The binder covers a patch of strands on ClpS, the ATP-dependent Clp protease adapter protein of Corynebacterium efficiens, together with nearby loop segments from both ends of the chain.

The target sequence is: MCSSPSAPTAEPDVEMDVHTVSSENLPWLCIVWDDPVNLMSYVTYVFQTVLGYSRKRANELMMQVHTEGKAVVSSGEKDKVEGDVKKLHVAGLWATMQQAG

The starting binder, a nanobody, is: EVQLVESGGGLVQPGGSLRLSCAASGFTGFSHVDYWVRQAPGKGLEWVSEINHDGSDKKYPDSVKGRFTISRDNAKNTLYLQMNSLRPEDTAVYYCAKLVIGGYLTPKEYRGQGTLVTVSS

A model of the two together, with the target as the first chain:
């Protein structure tokens, strides 16, 4: 919250704008797209081995890819996300990158 | 519905410790970072700590570095702030917050209702 010193807002709706939603600081996103060639268990395995997720989290992301057609699987600075995309390409997954916003 | 609920605040003497918790529920997007901010009486918001989406990067301002530790339990969907060696200037309402990437790839920030920490004799 960009607030006056005397009256912070307390709200049941949890939306807030503090220090991380700056237009110059928007993160890059790594997006994996659904691919009918790759088995679901292989996609889970790649998310674990390439991106370092636990089996549970990797499976959740794989299910999002399967059910929603895509999932954001990592985020950060451009060079970090470029690296993640390249690793996913080497593993045979369909990955792209895009800046948030 | 999305919720962030802080707990663990209270009155503590200088030099003491508290552990704040933040339970998250209802979020369906990708969580880019989780973080803590605080607001001392009559002051603006101050960033206190953050942890990135995979837990590999944790950041602190100098005012709390070495005394505060952020952590996360993904199984319980809960964010923590361990506060040690507390000082009177740490007195504030502490808010947990989450930056989430939605289905349109648009970032949104969410903040809880806050928990009061008072450090005094």
């Amino acid at each position: 919250m960009c607030s006056s010193p005397s009256a912070p807002t307390a709200e049941p709706d949890v939306e807030m704008d503090v220090h991380t939603v700056s237009s110059e600081n928007l993160p890059w996103l790594c997006i994996v797209w659904d691919d009918p060639v790759n088995l679901m268990s292989y996609v889970t395995y790649v998310f674990q081995t390439v991106l370092g997720y636990s089996r549970k989290r990797a499976n959740e992301l794989m299910m999002q890819v399967h059910t929603e057609g895509k999932a954001v699987v990592s985020s950060g600075e451009k060079d970090k996300v470029e690296g993640d995309v390249k690793k996913l390409h080497v593993a045979g997954l369909w990955a792209t990158m895009q800046q948030a916003g | 519905e999305v919720q962030l609920v802080e707990s663990g605040g209270g009155l503590v003497q200088p030099g003491g410790s508290l552990r704040l918790s933040c339970a998250a529920s209802g979020f369906t997007g990708f969580s880019h970072v989780d973080y803590w901010v605080r607001q001392a009486p009559g002051k603006g918001l101050e960033w206190v700590s953050e942890i990135n989406h995979d837990g590999s990067d944790k950041k602190y301002p100098d005012s709390v570095k070495g005394r505060f530790t952020i952590s996360r339990d993904n199984a319980k969907n809960t964010l923590y702030l361990q506060m040690n060696s507390l000082r009177p200037e740490d007195t504030a309402v502490y808010y947990c917050a989450k930056l989430v990437i939605g289905g349109y790839l648009t970032p949104k920030e969410y903040r809880g209702q806050g928990t009061l920490v008072t450090v005094s004799s």

Numbering is sequential along each chain, with no antibody scheme. Every structure and change in binding described here is predicted, not measured.

At the start, the binder's Phe30 and His32 (CDR1) and His53 (CDR2) gather along the target strand from Val72 to Ser75. CDR3 covers target Leu29, Ile31 and the C-terminus, while binder Tyr35, Leu45 and Glu109 meet the target loop from Met16 to His19. Each mutant is built on the running best, initially this design, and substitutions always refer to the binder.

The first mutant combines His32Glu and His53Val. Binder His32 rests on target Pro27 and hydrogen-bonds to Ser75, while His53 lies against target Ser74 and Ser75. The predicted change in binding is a large decrease. No reliable bound structure emerges. Removing two rings around target Ser75 probably matters, but their effects cannot be separated here.

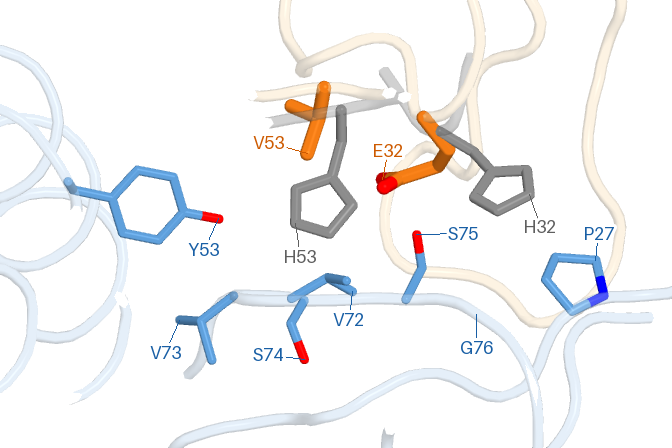
His32Glu and His53Val laid onto the earlier pose, with old side chains gray, new ones orange, and target residues including Pro27, Ser74 and Ser75 blue. In every panel, a dashed line is a polar contact in that particular model; the text counts only contacts that most of the models share.

Ile101Tyr replaces a CDR3 side chain that touches target Leu29. If tested, it is expected to come out far behind the running best. The binder cannot be placed with confidence, perhaps because a bulky phenol ring fits poorly where isoleucine sat.

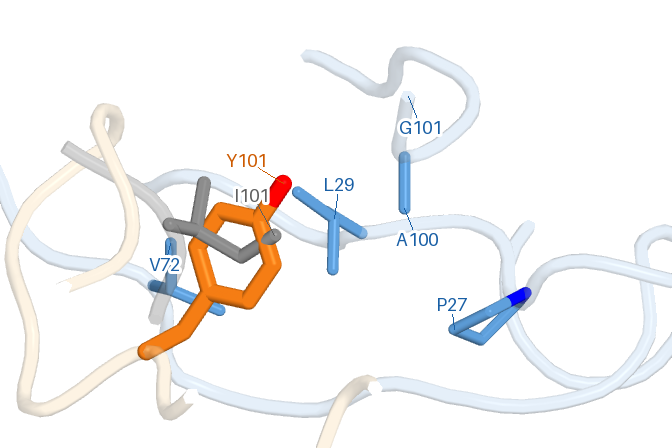
Ile101Tyr near target Leu29, Val72 and Ala100.

Phe30His comes with Tyr110Gly. Binder Phe30 lies along target Val72 to Ser75, whereas Tyr110 in CDR3 has no lasting target contact. Relative to the running best, the pair is predicted to make a much poorer binder. Its placement is uncertain. Histidine may be too polar for the valines, or glycine may loosen CDR3.

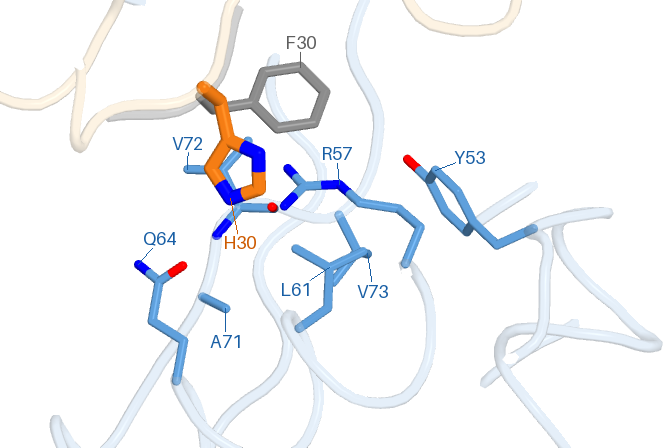
Phe30His laid onto the earlier pose, near target Leu61, Val72 and Val73.

Pro107Leu alters a CDR3 residue resting on target Ala100. This mutant is predicted to outperform the running best and is carried forward. The binder shifts, and Leu107 meets target Leu26 and Pro27 while forming a backbone hydrogen bond with target Gly101. Leucine's longer hydrophobic reach and freer backbone may both help.

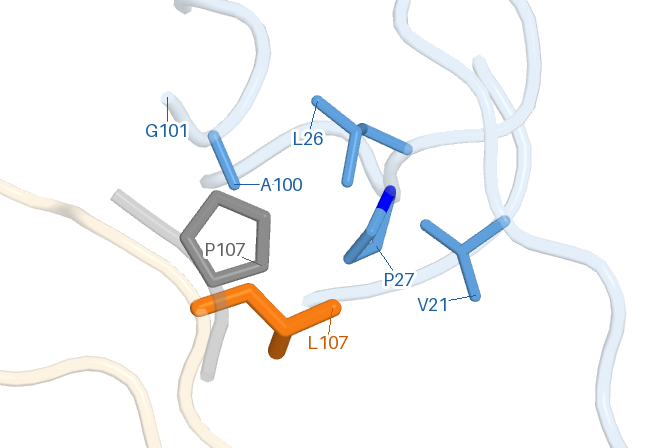
Pro107Leu among target Leu26, Pro27, Ala100 and Gly101.

Tyr35Gly removes a CDR1 ring that now touches target His19. Computed binding decreases. Glycine makes no lasting contact, and in the shifted complex the binder's framework Trp47 meets His19 instead, apparently an incomplete replacement.

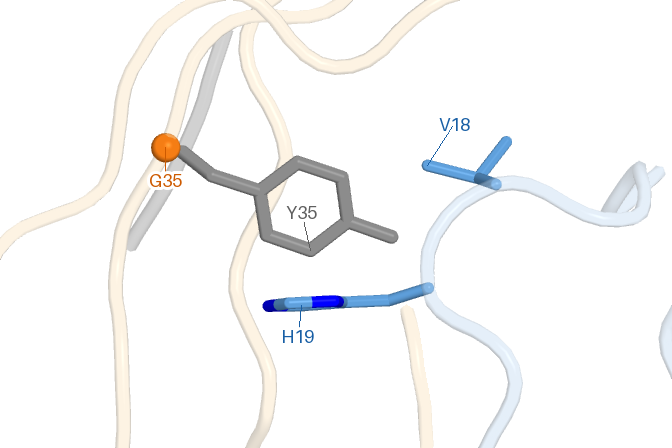
Tyr35Gly beside target Val18 and His19.

Leu105Ser changes a CDR3 residue that touches target Leu29 and Gln98 and pairs its backbone with target Gly101. It is expected to finish far behind the running best. No dependable complex is found. Serine could still make the backbone bond, so the missing hydrophobic side chain is the likelier cause.

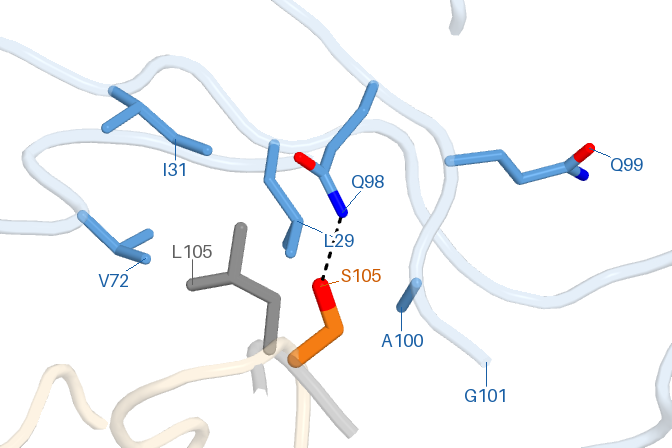
Leu105Ser near target Leu29, Ile31, Gln98 and Gly101.

His32Asn and Leu105Val alter both the contact with target Pro27 and Ser75 and that with target Leu29, Gln98 and Gly101. Together they make a far poorer predicted binder. Its position is unresolved. Both side chains are shorter and may miss their partners, though neither can be blamed alone.

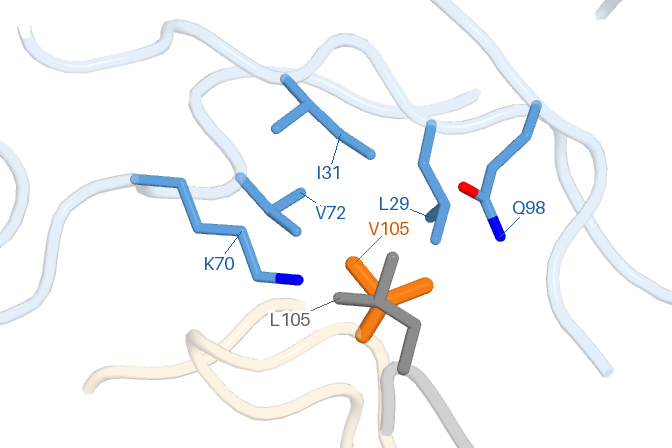
Leu105Val near target Leu29, Ile31 and Gln98.

Ile101Leu swaps one isomer for another against target Leu29. In the prediction it badly underperforms the running best. No bound arrangement is convincing. Since size and hydrophobicity hardly change, isoleucine's branching next to the backbone may be what counts.

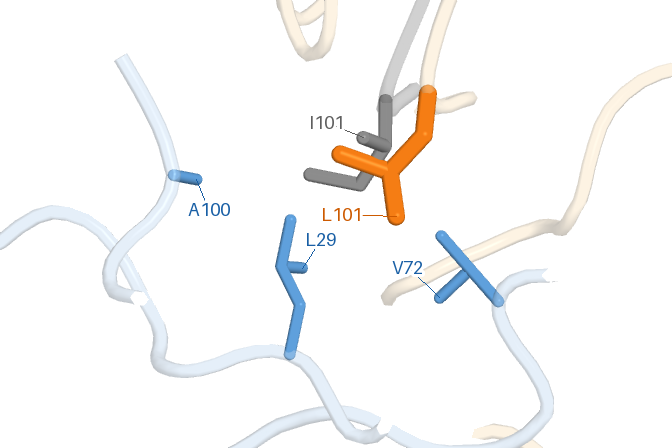
Ile101Leu with target Leu29, Val72 and Ala100.

Phe30Ile replaces the ring on target Val72 to Ser74, while Tyr110Phe alters a position without steady target contact. Predicted binding falls steeply. Ile30 keeps those partners and adds target Leu61, and the backbone of binder Gly29 bonds to target Arg57. However, the binder moves, His32 loses its packing on target Ser75, and Leu107 leaves target Leu26. The ring at position 30 may set the binder's seating, although neither substitution is isolated.

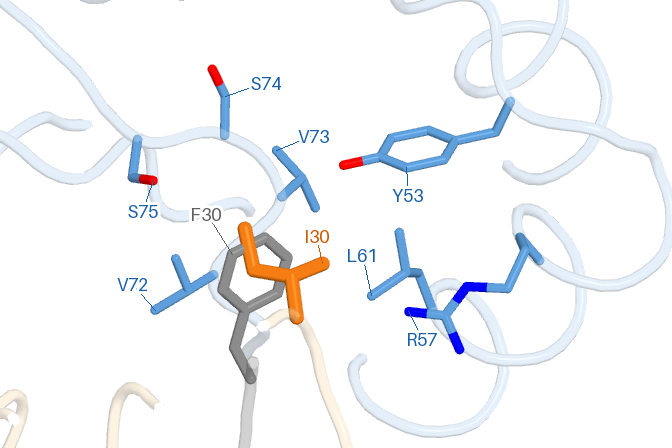
Phe30Ile beside target Leu61 and Val72 to Ser75.

His53Lys replaces a ring that now lies on target Ser74 and Ser75 and hydrogen-bonds to target Tyr53, Lys80 and the Ser75 backbone. The mutant is expected to trail the running best by a wide margin. Its contacts cannot be assigned. A flexible chain probably substitutes badly for a flat ring, especially with its positive charge near target Lys80.

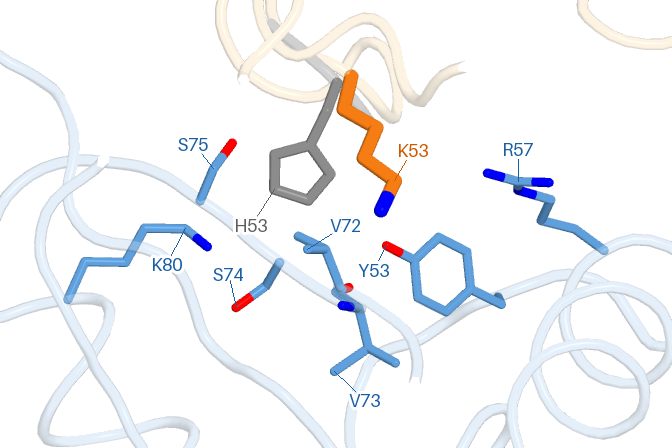
His53Lys laid onto the earlier pose, near target Tyr53, Ser75 and Lys80.

His32Phe changes the ring that touches target Pro27 and hydrogen-bonds to Ser75. The result is modelled as a much poorer binder than the running best. No trustworthy structure results. Phenylalanine lacks histidine's nitrogens, suggesting that this site needs hydrogen bonding or a smaller ring.

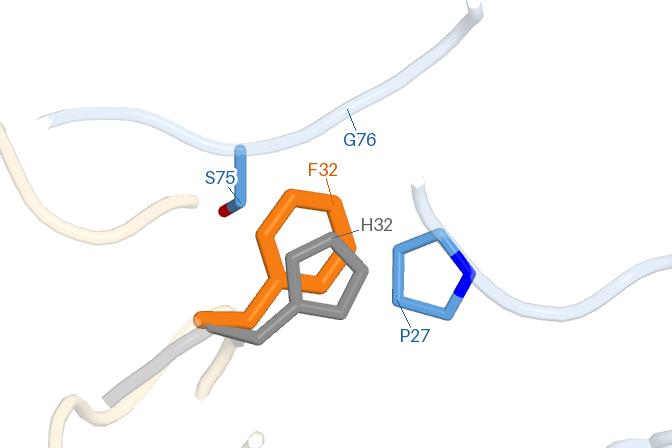
His32Phe laid onto the earlier pose, beside target Pro27, Ser75 and Gly76.

Glu109Phe replaces a CDR3 residue that only grazes target Met16. It is predicted to underperform the running best. Phe109 contacts target Asp13 and Met16 and pairs its backbone with Asp13, but the binder shifts and its Trp47 leaves target Val18. The rearrangement may cost more than the new contacts return.

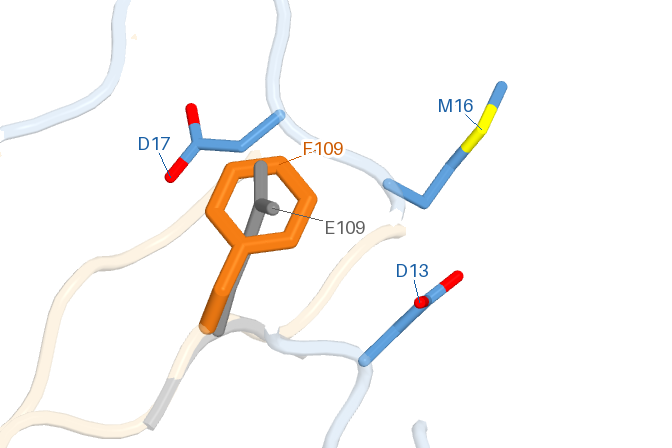
Glu109Phe with target Asp13, Met16 and Asp17.

Ile101Tyr returns, now alongside Leu107, again replacing the contact with target Leu29. Computed binding drops sharply. The complex is once more uncertain, suggesting that the change at binder position 107 has not relaxed the demand for isoleucine's shape.

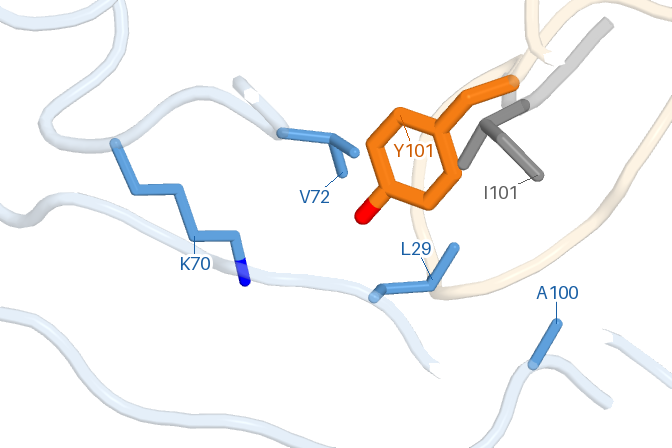
Ile101Tyr near target Leu29, Lys70 and Val72.

Gly29Tyr in CDR1 and Gly103Arg in CDR3 add side chains where neither glycine has a steady contact. The pair is expected to come out far ahead of the running best, and both are kept. Binder Tyr29 lies against the target helix at Gln64 and Glu68, hydrogen-bonding to Glu68, while the Arg103 backbone bonds to target Lys70. As the binder resettles, Leu105 gains target Lys70 and Leu107 trades target Leu26 for Ala100, though His53 loses its bond to target Tyr53. The added helix contact and stiffer loops could both contribute.

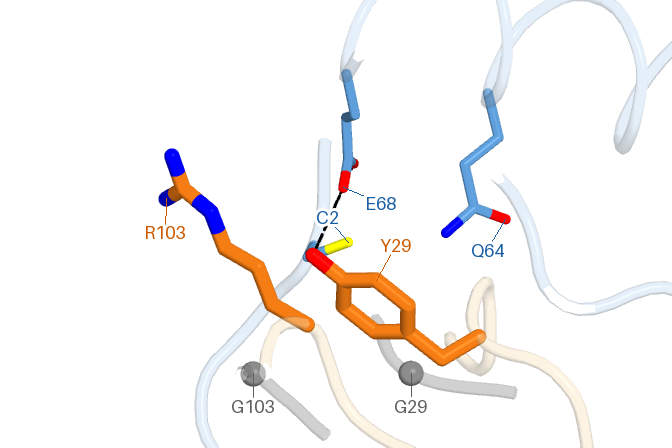
Gly29Tyr and Gly103Arg with target Cys2, Gln64 and Glu68.

Leu107Arg changes the residue now resting on target Pro27 and Ala100. Relative to the running best, it makes a far weaker predicted binder. No clear docking survives, plausibly because these nonpolar partners offer nothing to a charged group.

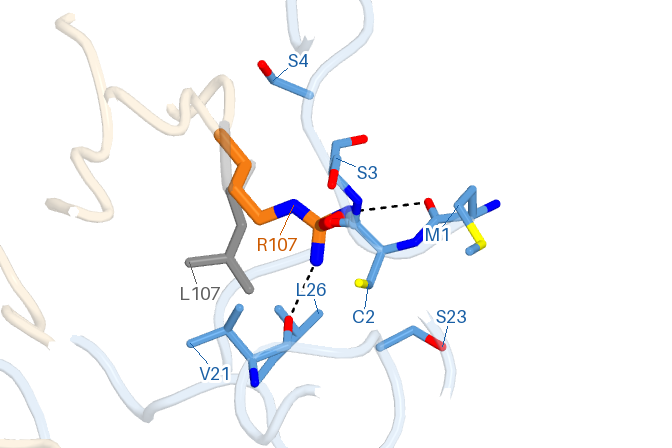
Leu107Arg near target Val21, Ser23 and Leu26.

His53Trp enlarges the ring that lies on target Ser74 and Ser75 and bonds to target Lys80. It is predicted to outperform the running best and takes its place. Trp53 retains both serine contacts and the bond to the Ser75 backbone, and adds packing against target Tyr53. Binder Glu50, Lys59 and Leu99 gain contacts with target Val18 to Thr20, while positions 53 and 54 lose their polar links to target Lys80. A broader ring that still donates a hydrogen bond seems worth that trade.

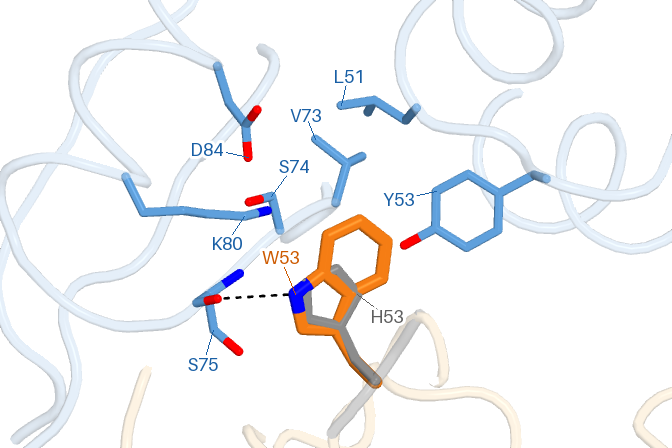
His53Trp among target Tyr53, Ser74, Ser75 and Lys80.

Ile101Met puts an unbranched chain at the contact with target Leu29. Predicted binding decreases greatly. Methionine still touches that leucine, but the binder shifts, separating its Glu50 from target His19 and Thr20 and its Leu99 from target Val21. Isoleucine's shape may therefore hold more distant contacts in register.

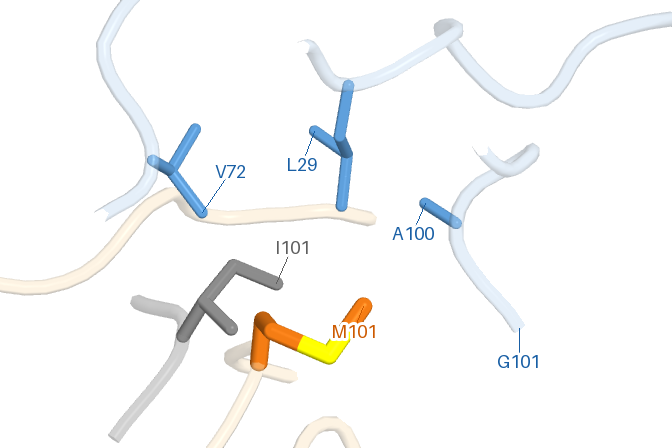
Ile101Met near target Leu29, Val72 and Ala100.

Trp53Val shrinks the side chain lying against target Tyr53, Ser74 and Ser75. If tested, it is expected to fall far behind the running best. Valine keeps no steady contact, presumably being too short, and its side chain cannot hydrogen-bond.

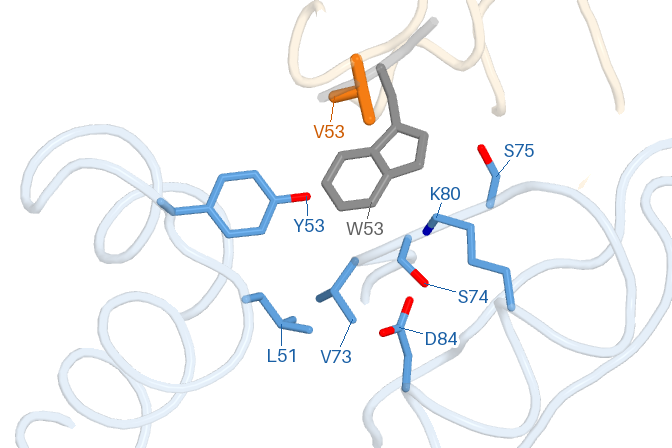
Trp53Val with target Tyr53, Ser74 and Ser75.

Arg103Pro changes a residue that bonds to target Lys70 through its backbone. It makes a roughly equivalent predicted binder, so Arg103 stays. Proline preserves that bond, although binder Glu50 loses its bond to target His19. The arginine side chain thus seems dispensable, but this does not isolate Gly29Tyr, since replacing Gly103 may help in itself.

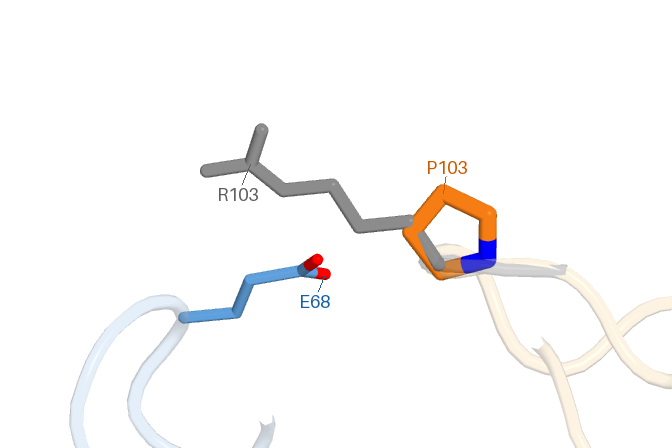
Arg103Pro near target Glu68.

The best design overall carries Gly29Tyr, His53Trp, Gly103Arg and Pro107Leu. Its interface is confidently modelled, and it is predicted to bind far better than the start.

Its sequence is: EVQLVESGGGLVQPGGSLRLSCAASGFTYFSHVDYWVRQAPGKGLEWVSEINWDGSDKKYPDSVKGRFTISRDNAKNTLYLQMNSLRPEDTAVYYCAKLVIGRYLTLKEYRGQGTLVTVSS

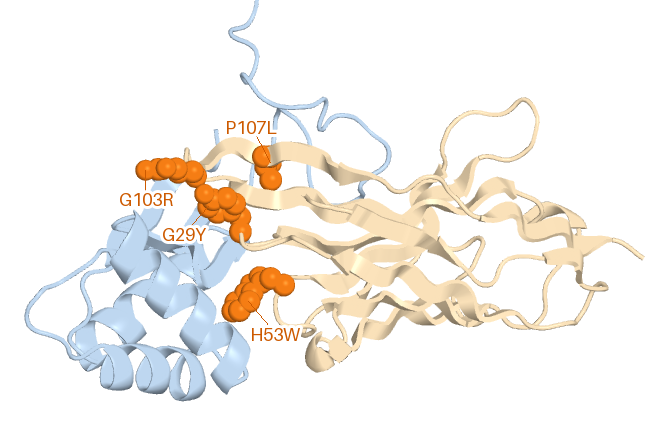
The final complex, with the target pale blue, the binder pale orange, and side chains that differ from the start as orange spheres.

Along the target's Val72 to Ser75 strand, the predictions favor three binder rings: histidine at 32, tryptophan ahead of histidine at 53, and probably phenylalanine at 30, which changes only in paired substitutions. They also favor tyrosine at binder position 29, reaching target Gln64 and Glu68, together with arginine or proline at 103. Over target Pro27, Leu29 and the C-terminus, they favor aliphatic side chains in CDR3: isoleucine specifically at 101, and leucine at 105 and 107. Binder Tyr35 and Glu109 are best retained against the target's N-terminal loop.

The substitutions to avoid, on these predictions, are phenylalanine at 32 or 109, glycine at 35, lysine or valine at 53, serine at 105, arginine at 107, and tyrosine, methionine or even leucine at 101.